# Designing a minibinder for a sea urchin sulfotransferase domain

The target was a sulfotransferase domain-containing protein from *Strongylocentrotus purpuratus*.

Target sequence: MTETSQYVIARVESKRRLKAFLDDDLKIIVVIRDPVTRAVSDYVHKLIEVFHGSLPRNESFPITHEGDVLRESIKDTIIDVSTGRLGDGQQLVRLGQYITDLRGLMEVYSRDQLHILDGEAFIEDPLPSLQRVETFLGVPKFYKRDHFRANPQTGFYCAHVPERPFYHCANPKLKGRPHPTLDDDSEGKLRDYYRPFNLQLAKEFDLDFPWLCQ

Starting binder: MVEERVIRFEDGRRVVYRTYRTEDGSEVPLLVIYFDPEGRPVLAIISDDVELFFFLASALLRRLRR

Folding the sequences together gives this model.
């Protein structure tokens, strides 16, 4: 099945679309997050789609656009109740295997055209991440500490430039949904599942994000 | 369904947003591509987080306006 979510960026269709730009000079920034956090956030997003009537159903349960059967909890969605094991055939789980998609990108582009940005670090403090992007793009340094303030209601930073209006805040309408608590057992199973992929990702792409070792 | 929005600048630069629209009308970004005044693609941004996507794209838009 062809994936349509924002998480399928390096899949065959996205690769073909990017390749059509004929672009030895194209630079690509890919933002990735802790895959456990990504799975929880994706589940919450799918629940919002169910609430708004946006997902088709089989007889008893909504089906995501990726083909997953969506259950009443993330645990029931990702854990096979009969075995107690992670159901790793679900796209909700598999979309956190970033190394597959990034290898797909490297079939078309060189590594020096790609900057992989740690979304967790960016959430915590956008400045170091933006400065690394400025270096990657080859543009003069602009962003400084006094350009950023956290929005106390969302936890996301707004960039503020005292000398000029600055229109770079996270849009509350696109975010701010509550996240369910993932139980320790399900989290452990997800961590165990992702660990070999994350270690390979860190090695192949020379990444040092703290969550890659968990 | 996948949709495109285009923002054009007076100097010929373009930013193309490709988004996925849910049946309830919500818009989820898939990627952003920046084009220079000559029409060449110079930057693509890919993210699985909507807030990070828009924050990063907006911050970089200022850097690309020169």
């Amino acid at each position: 099945m062809t994936e349509t979510s924002q998480y399928v960026i390096a899949r065959v269709e996205s690769k073909r679309r990017l390749k059509a730009f004929l672009d030895d000079d194209l630079k690509i920034i890919v933002v990735i997050r802790d895959p456990v956090t990504r799975a929880v956030s994706d589940y919450v997003h799918k629940l919002i789609e169910v609430f708004h009537g946006s997902l088709p159903r089989n007889e008893s349960f909504p089906i995501t656009h990726e083909g997953d059967v969506l259950r009443e909890s993330i645990k029931d969605t990702i854990i096979d109740v009969s075995t107690g094991r992670l159901g790793d055939g679900q796209q909700l789980v598999r979309l956190g295997q970033y190394i597959t998609d990034l290898r797909g990108l490297m079939e078309v582009y060189s590594r020096d055209q790609l900057h992989i940005l740690d979304g967790e670090a960016f959430i915590e403090d956008p400045l170091p991440s933006l400065q690394r992007v400025e270096t990657f793009l080859g543009v003069p340094k602009f962003y400084k500490r006094d350009h950023f303030r956290a929005n106390p209601q969302t936890g996301f930073y707004c960039a503020h430039v005292p000398e000029r209006p600055f229109y770079h805040c996270a849009n509350p309408k696109l975010k701010g949904r509550p996240h369910p608590t993932l139980d320790d057992d399900s989290e452990g199973k997800l961590r165990d599942y992702y660990r070999p992929f994350n270690l390979q990702l860190a090695k192949e792409f020379d990444l040092d994000f703290p969550w890659l070792c968990q | 369904m996948v949709e495109e929005r285009v923002i054009r600048f007076e100097d010929g630069r373009r930013v193309v947003y490709r988004t996925y629209r849910t049946e309830d009308g919500s818009e989820v970004p898939l990627l952003v591509i920046y084009f220079d005044p000559e029409g060449r693609p110079v930057l693509a941004i890919i993210s699985d987080d909507v807030e990070l996507f828009f924050f990063l794209a907006s911050a970089l838009l200022r850097r690309l306006r020169r």

All structures and binding effects described here were computed, not measured in experiments.

## 1. F55W + R63P

In the binder's helix, Phe55 lay among target residues including Phe122, Pro126, Phe148 and Ala159, while binder Arg63 formed a salt bridge with target Glu134. Predicted affinity was lower after the edits, so the starting binder remained the current lead. The binder shifted, Trp55 lost target Phe148 and Ala159, and Pro63 made no lasting contact. Tryptophan's bulk or proline's disruption of the helix could have been responsible.

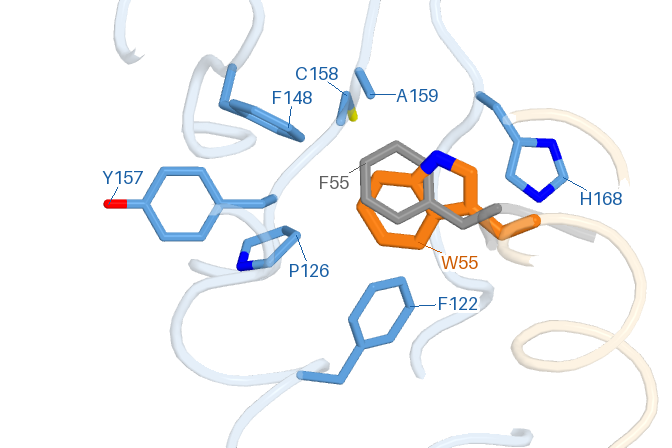
F55W near target Phe122, Pro126 and His168, with the old side chain gray, the new one orange and target residues blue. Dashes in these pictures mark polar contacts in a single prediction; a bond that most other predictions lack is treated as absent in the text.

## 2. E51G

Binder Glu51, early in the helix, touched target Ala170, Leu174 and Lys175. The edit was predicted to be neutral and was dropped. Glycine kept none of these contacts, suggesting that they contributed little.

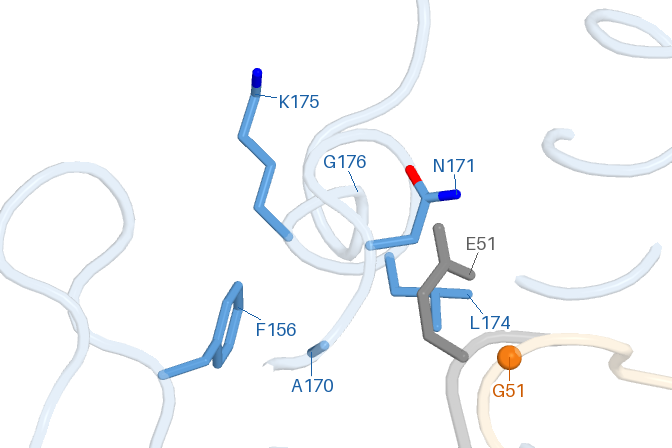
E51G beside target Ala170, Leu174 and Lys175.

## 3. E23F + S58I

The binder's loop residue Glu23 rested against target Ser54, and its helical Ser58 grazed target Tyr167 and His168. The modelled interaction hardly changed, and neither edit was kept. Phe23 found no stable partner, while Ile58 met target Phe166. The added hydrophobic surface apparently brought no net gain.

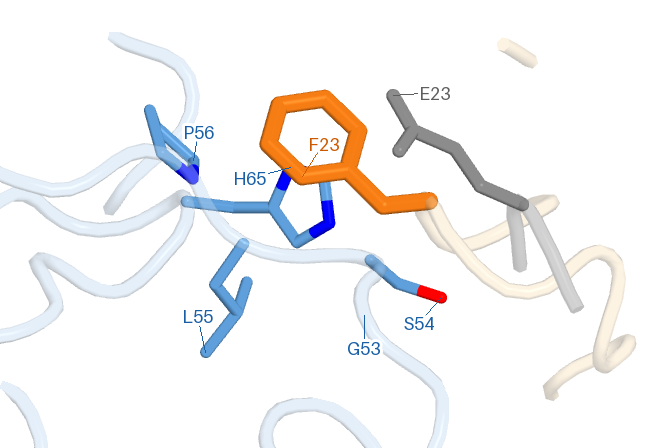
E23F near target Ser54, Pro56 and His65.

## 4. R62D

Arg62 in the binder's helix lay against another positive side chain, target Arg164. Reversing the charge left predicted affinity about level, and the current lead stood. Asp62 formed a salt bridge with Arg164, touched target Val161 and hydrogen-bonded to target His168. These seemingly favorable contacts did not explain the result.

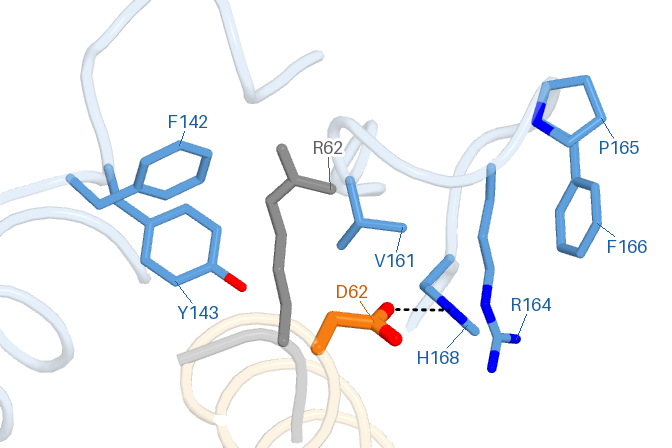
R62D with target Val161, Arg164 and His168.

## 5. S58E

Binder Ser58 made only glancing contact with target Tyr167 and His168. By the model, the variant was more likely to bind, and it became the current lead. Glu58 formed a salt bridge with target Arg164, probably helping by placing a negative charge where two arginines met.

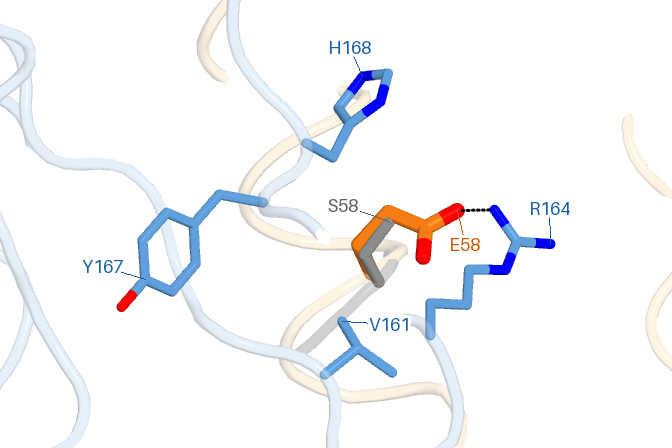
S58E near target Arg164, Tyr167 and His168.

## 6. L30I

Leu30, on the binder's third strand, brushed target Thr4 and Tyr7. The edit was predicted to be deleterious and was discarded. Ile30 only skimmed target Gln6, and binder Arg63 lost its packing against target Tyr143. The sparse local contacts offered no clear cause.

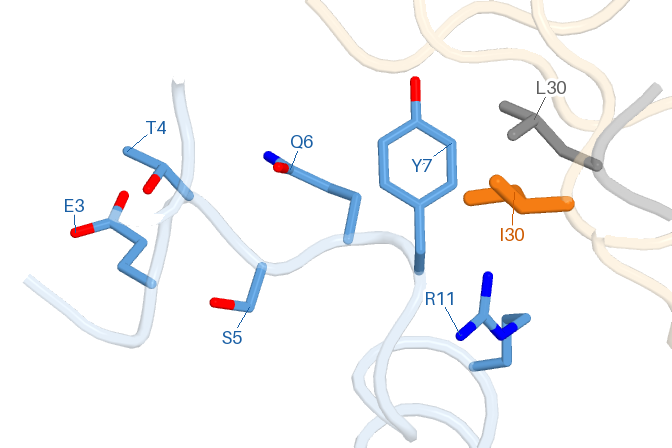
L30I beside target Thr4, Gln6 and Tyr7.

## 7. R40N + A44K

Binder Arg40, in a loop, scarcely reached target Asp23. Ala44, on the binder's fourth strand, shared backbone hydrogen bonds with target Lys27 and Ile29. The modelled interaction became far weaker, and both edits were rejected. Asn40 remained peripheral, while Lys44 kept the strand pairing and pressed against target Leu26 and Ile28. Placing a charge among hydrophobic residues was a plausible cost, although A44K was not tested alone.

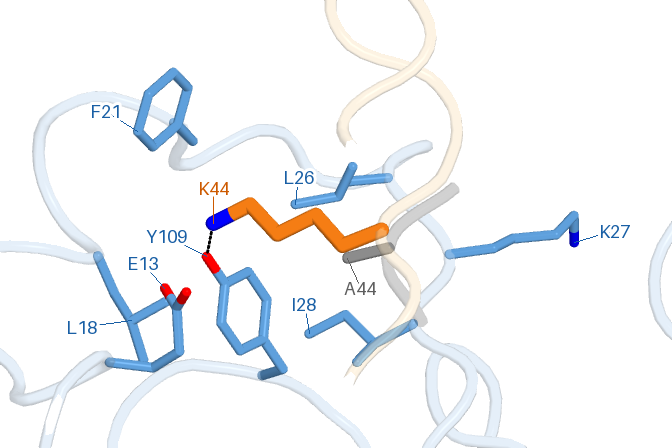
A44K among target Leu18, Leu26 and Ile28.

## 8. E51L

In the current lead, Glu51 touched target Ala170 and formed a salt bridge with target Lys175. Leucine left the binder about as likely to bind, by the model, and was not adopted. Leu51 had no persistent contact, and the binder shifted, trading contacts elsewhere. The glutamate again seemed dispensable.

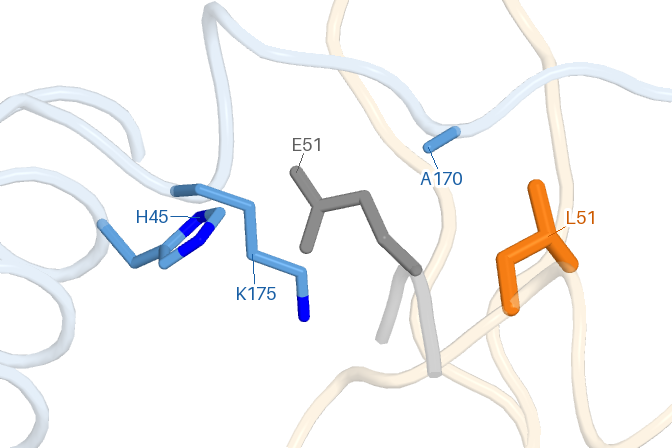
E51L near target His45, Ala170 and Lys175.

## 9. L56I

The binder's helical Leu56 sat against target Leu117. Predicted affinity was lower with isoleucine, so leucine stayed. Ile56 touched target Val31 and Phe122 as well as Leu117, so lost packing was not the evident cause. Its branching near the backbone may have suited the helix less well.

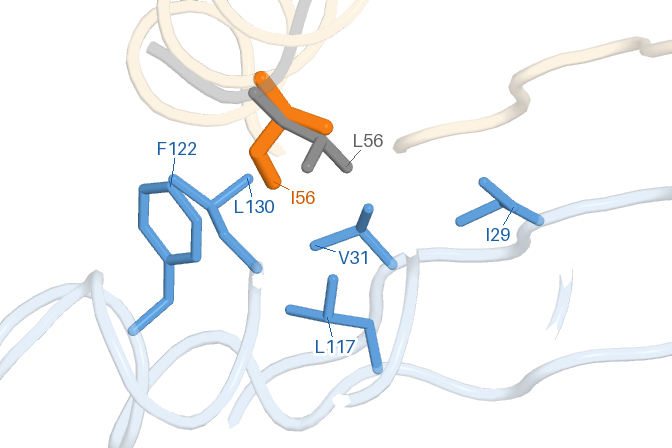
L56I among target Val31, Leu117 and Phe122.

## 10. R62E

Binder Arg62 now only grazed target Val161 and Glu163. The modelled interaction grew stronger, and the edit joined the current lead. Glu62 packed against Val161 and formed a salt bridge with target Arg164. Aspartate had made both contacts without a gain, so charge alone seemed insufficient. Glutamate's longer reach, or the presence of binder Glu58 this time, may have mattered.

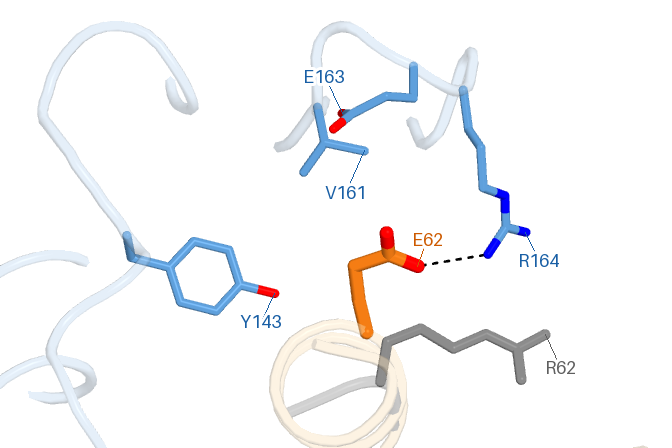
R62E with target Val161, Glu163 and Arg164.

## 11. F55Q + E62K

Binder Phe55 occupied the target pocket around Phe122, Pro126 and His168, and binder Glu62 paired with target Arg164. Together the edits were predicted to be strongly deleterious, and both were dropped. The binder moved, Gln55 retained only Phe122, and Lys62 put a positive charge beside Arg164. Lost aromatic packing and charge repulsion were both plausible causes, but could not be separated.

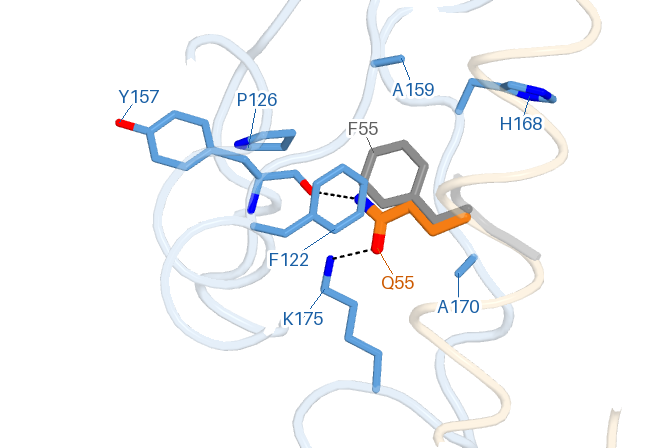
F55Q among target Phe122, Pro126 and His168.

## 12. R18Y + R66Q

Arg18, on the binder's second strand, lay against the like-charged target Arg17. The binder's terminal Arg66 touched target Phe142 and formed a salt bridge with target Glu163. Predicted affinity was higher, and both edits were carried forward. Tyr18 lightly touched Arg17, Gln66 kept only Phe142, and the binder's strands gained contacts with target Tyr7, Arg11 and Leu18. Relief of repulsion may have helped, though neither edit was isolated.

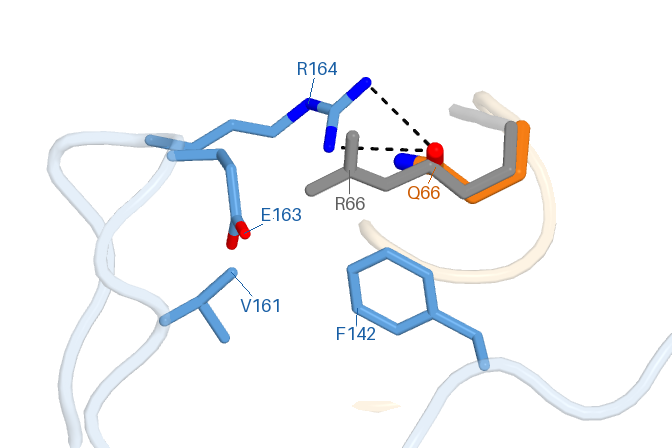
R66Q near target Phe142 and Glu163.

## 13. V50P + A59L

Val50, at the start of the binder's helix, had no consistent target contact, while binder Ala59 touched target Leu130 and Tyr143. The pair was predicted to be beneficial and entered the current lead. Pro50 also lacked a partner, but Leu59 added target Phe122, Phe148 and Phe166. Leucine may have filled spare hydrophobic space, and proline may have steadied the helix's first turn. Their contributions were not separated.

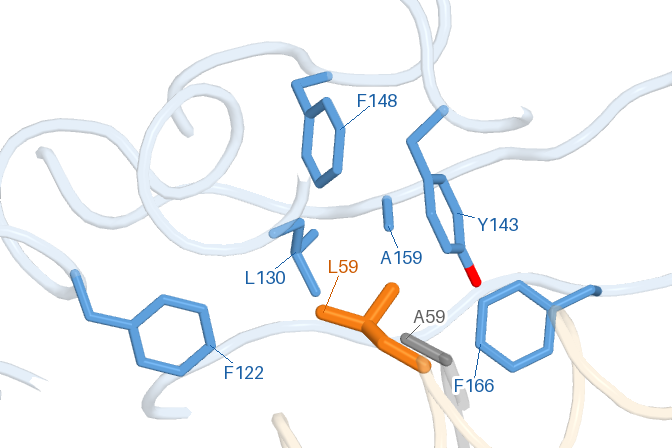
A59L among target Phe122, Leu130, Tyr143 and Phe148.

## 14. E51W

Binder Glu51 now hydrogen-bonded to target His45 and touched target Asn171. Predicted affinity was essentially unchanged, so glutamate remained. Trp51 lay against target Phe156, Asn171 and Pro172. As with glycine and leucine, side-chain identity appeared to matter little here.

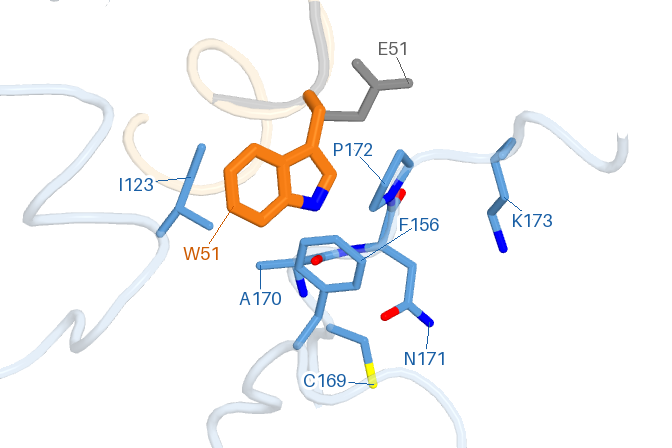
E51W beside target Phe156, Asn171 and Pro172.

## 15. Y20F + F54N

Tyr20, on the binder's second strand, covered target Gln6, Tyr7 and Ala10, while the binder's helical Phe54 brushed target His168. The variant was less likely to bind, by the model, and was set aside. Phe20 touched target Ile9 instead, and Asn54 remained marginal. Losing the hydroxyl may have altered the strand's seating, or asparagine may have destabilized the helix.

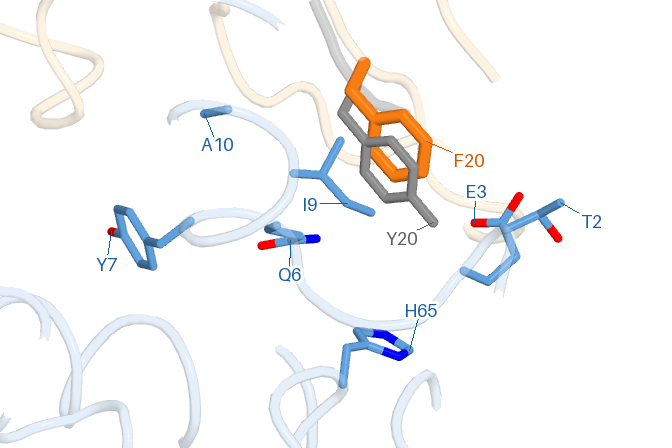
Y20F near target Gln6, Tyr7, Ile9 and Ala10.

## 16. L30Y

By now, binder Leu30 rested on target Ala10 and Arg11. With tyrosine the modelled interaction got weaker, and leucine was retained. Tyr30 touched target Ala10, Glu13 and Ser14 and hydrogen-bonded to target Arg17, but binder Tyr20 and Thr22 lost target Tyr7 and His65, respectively. Since isoleucine also fared worse, leucine's particular shape may have suited this site.

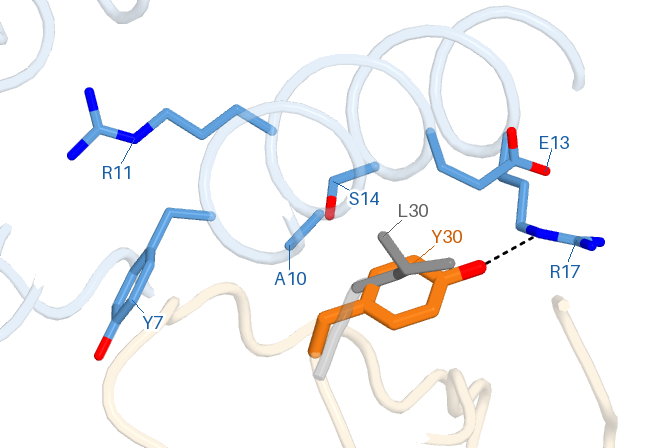
L30Y with target Ala10, Glu13, Ser14 and Arg17.

## 17. Y18A + L59F

Binder Tyr18 leaned on target Arg17, and binder Leu59 filled the pocket around target Leu130 and Tyr143. Predicted affinity was much lower, and the current lead was kept. Ala18 hardly reached Arg17. Phe59 added target Ala159 and His168, but binder Asp49 and Leu52 lost packing against target Arg33. An oversized ring may have displaced the helix, although removing the tyrosine could also have contributed.

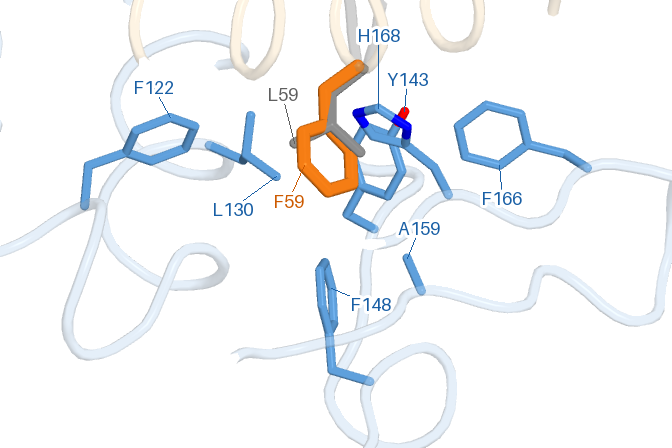
L59F among target Leu130, Tyr143, Phe148 and His168.

## 18. D24E + D48E

In the binder's loops, Asp24 lay near the like-charged target Glu49, and Asp48 formed a salt bridge with target Arg11. Lengthening both was predicted to be neutral, and neither edit was kept. Glu24 touched target Gly53, while Glu48 preserved the bridge but approached the negative target Asp101. One repulsion may simply have replaced another.

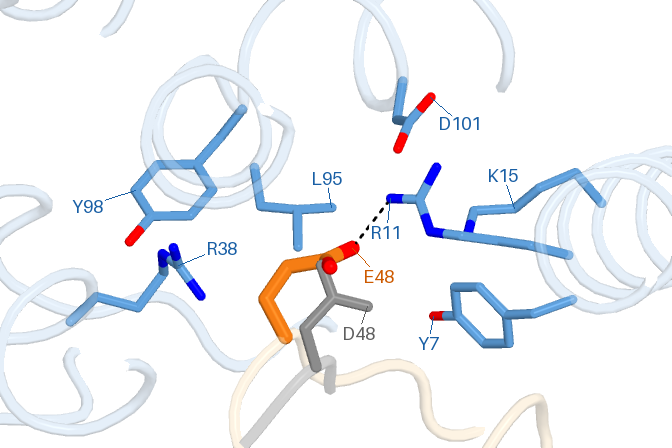
D48E near target Arg11 and Asp101.

## The final design and what the predictions favor

The best design came from trial 13 and carried R18Y + V50P + S58E + A59L + R62E + R66Q. By the model, it was far more likely to bind than the starting binder, and its interface was predicted with confidence.

Final binder: MVEERVIRFEDGRRVVYYTYRTEDGSEVPLLVIYFDPEGRPVLAIISDDPELFFFLAELLLERLRQ

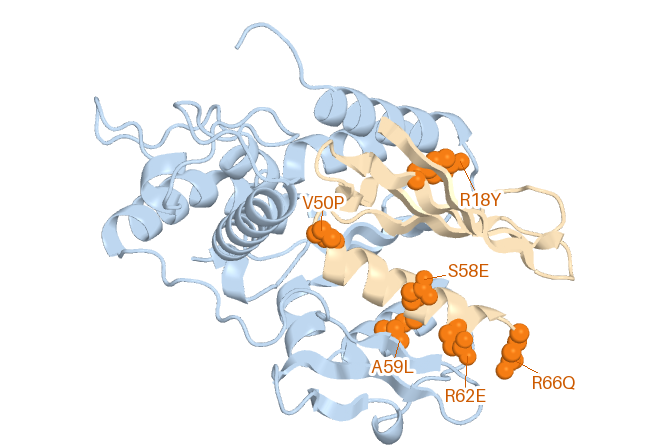
The final complex, with the target pale blue, the binder pale orange and side chains that differ from the start as orange spheres.

The predictions favored a binder helix that laid closely fitting hydrophobic side chains across target Leu117, Phe122, Leu130 and Tyr143. The best design used leucine at 52, 56 and 59 and phenylalanine at 55. More contact was not reliably better: isoleucine at 56 was disfavored, as were paired edits that included tryptophan or glutamine at 55 or phenylalanine at 59.

Beside this patch, the model preferred glutamate at binder positions 58 and 62, near target Arg164. In the final complex, Glu62 held that salt bridge, while Glu58 rested on target Phe166 and His168. Binder Arg63 paired with target Glu134, and binder Asp48 and Asp49 with target Arg11 and Arg33. Binder position 51 tolerated very different side chains.

Binder positions 42, 44 and 46 paired through their backbones with the target strand from Lys27 to Val31, with a small alanine at 44. Against the target's N-terminal helix, the favored binder had tyrosine at 18 and 20 and leucine, rather than isoleucine or tyrosine, at 30. Although the evidence came from paired edits, the predictions also argued for avoiding lysine at 44 or 62 and proline at 63.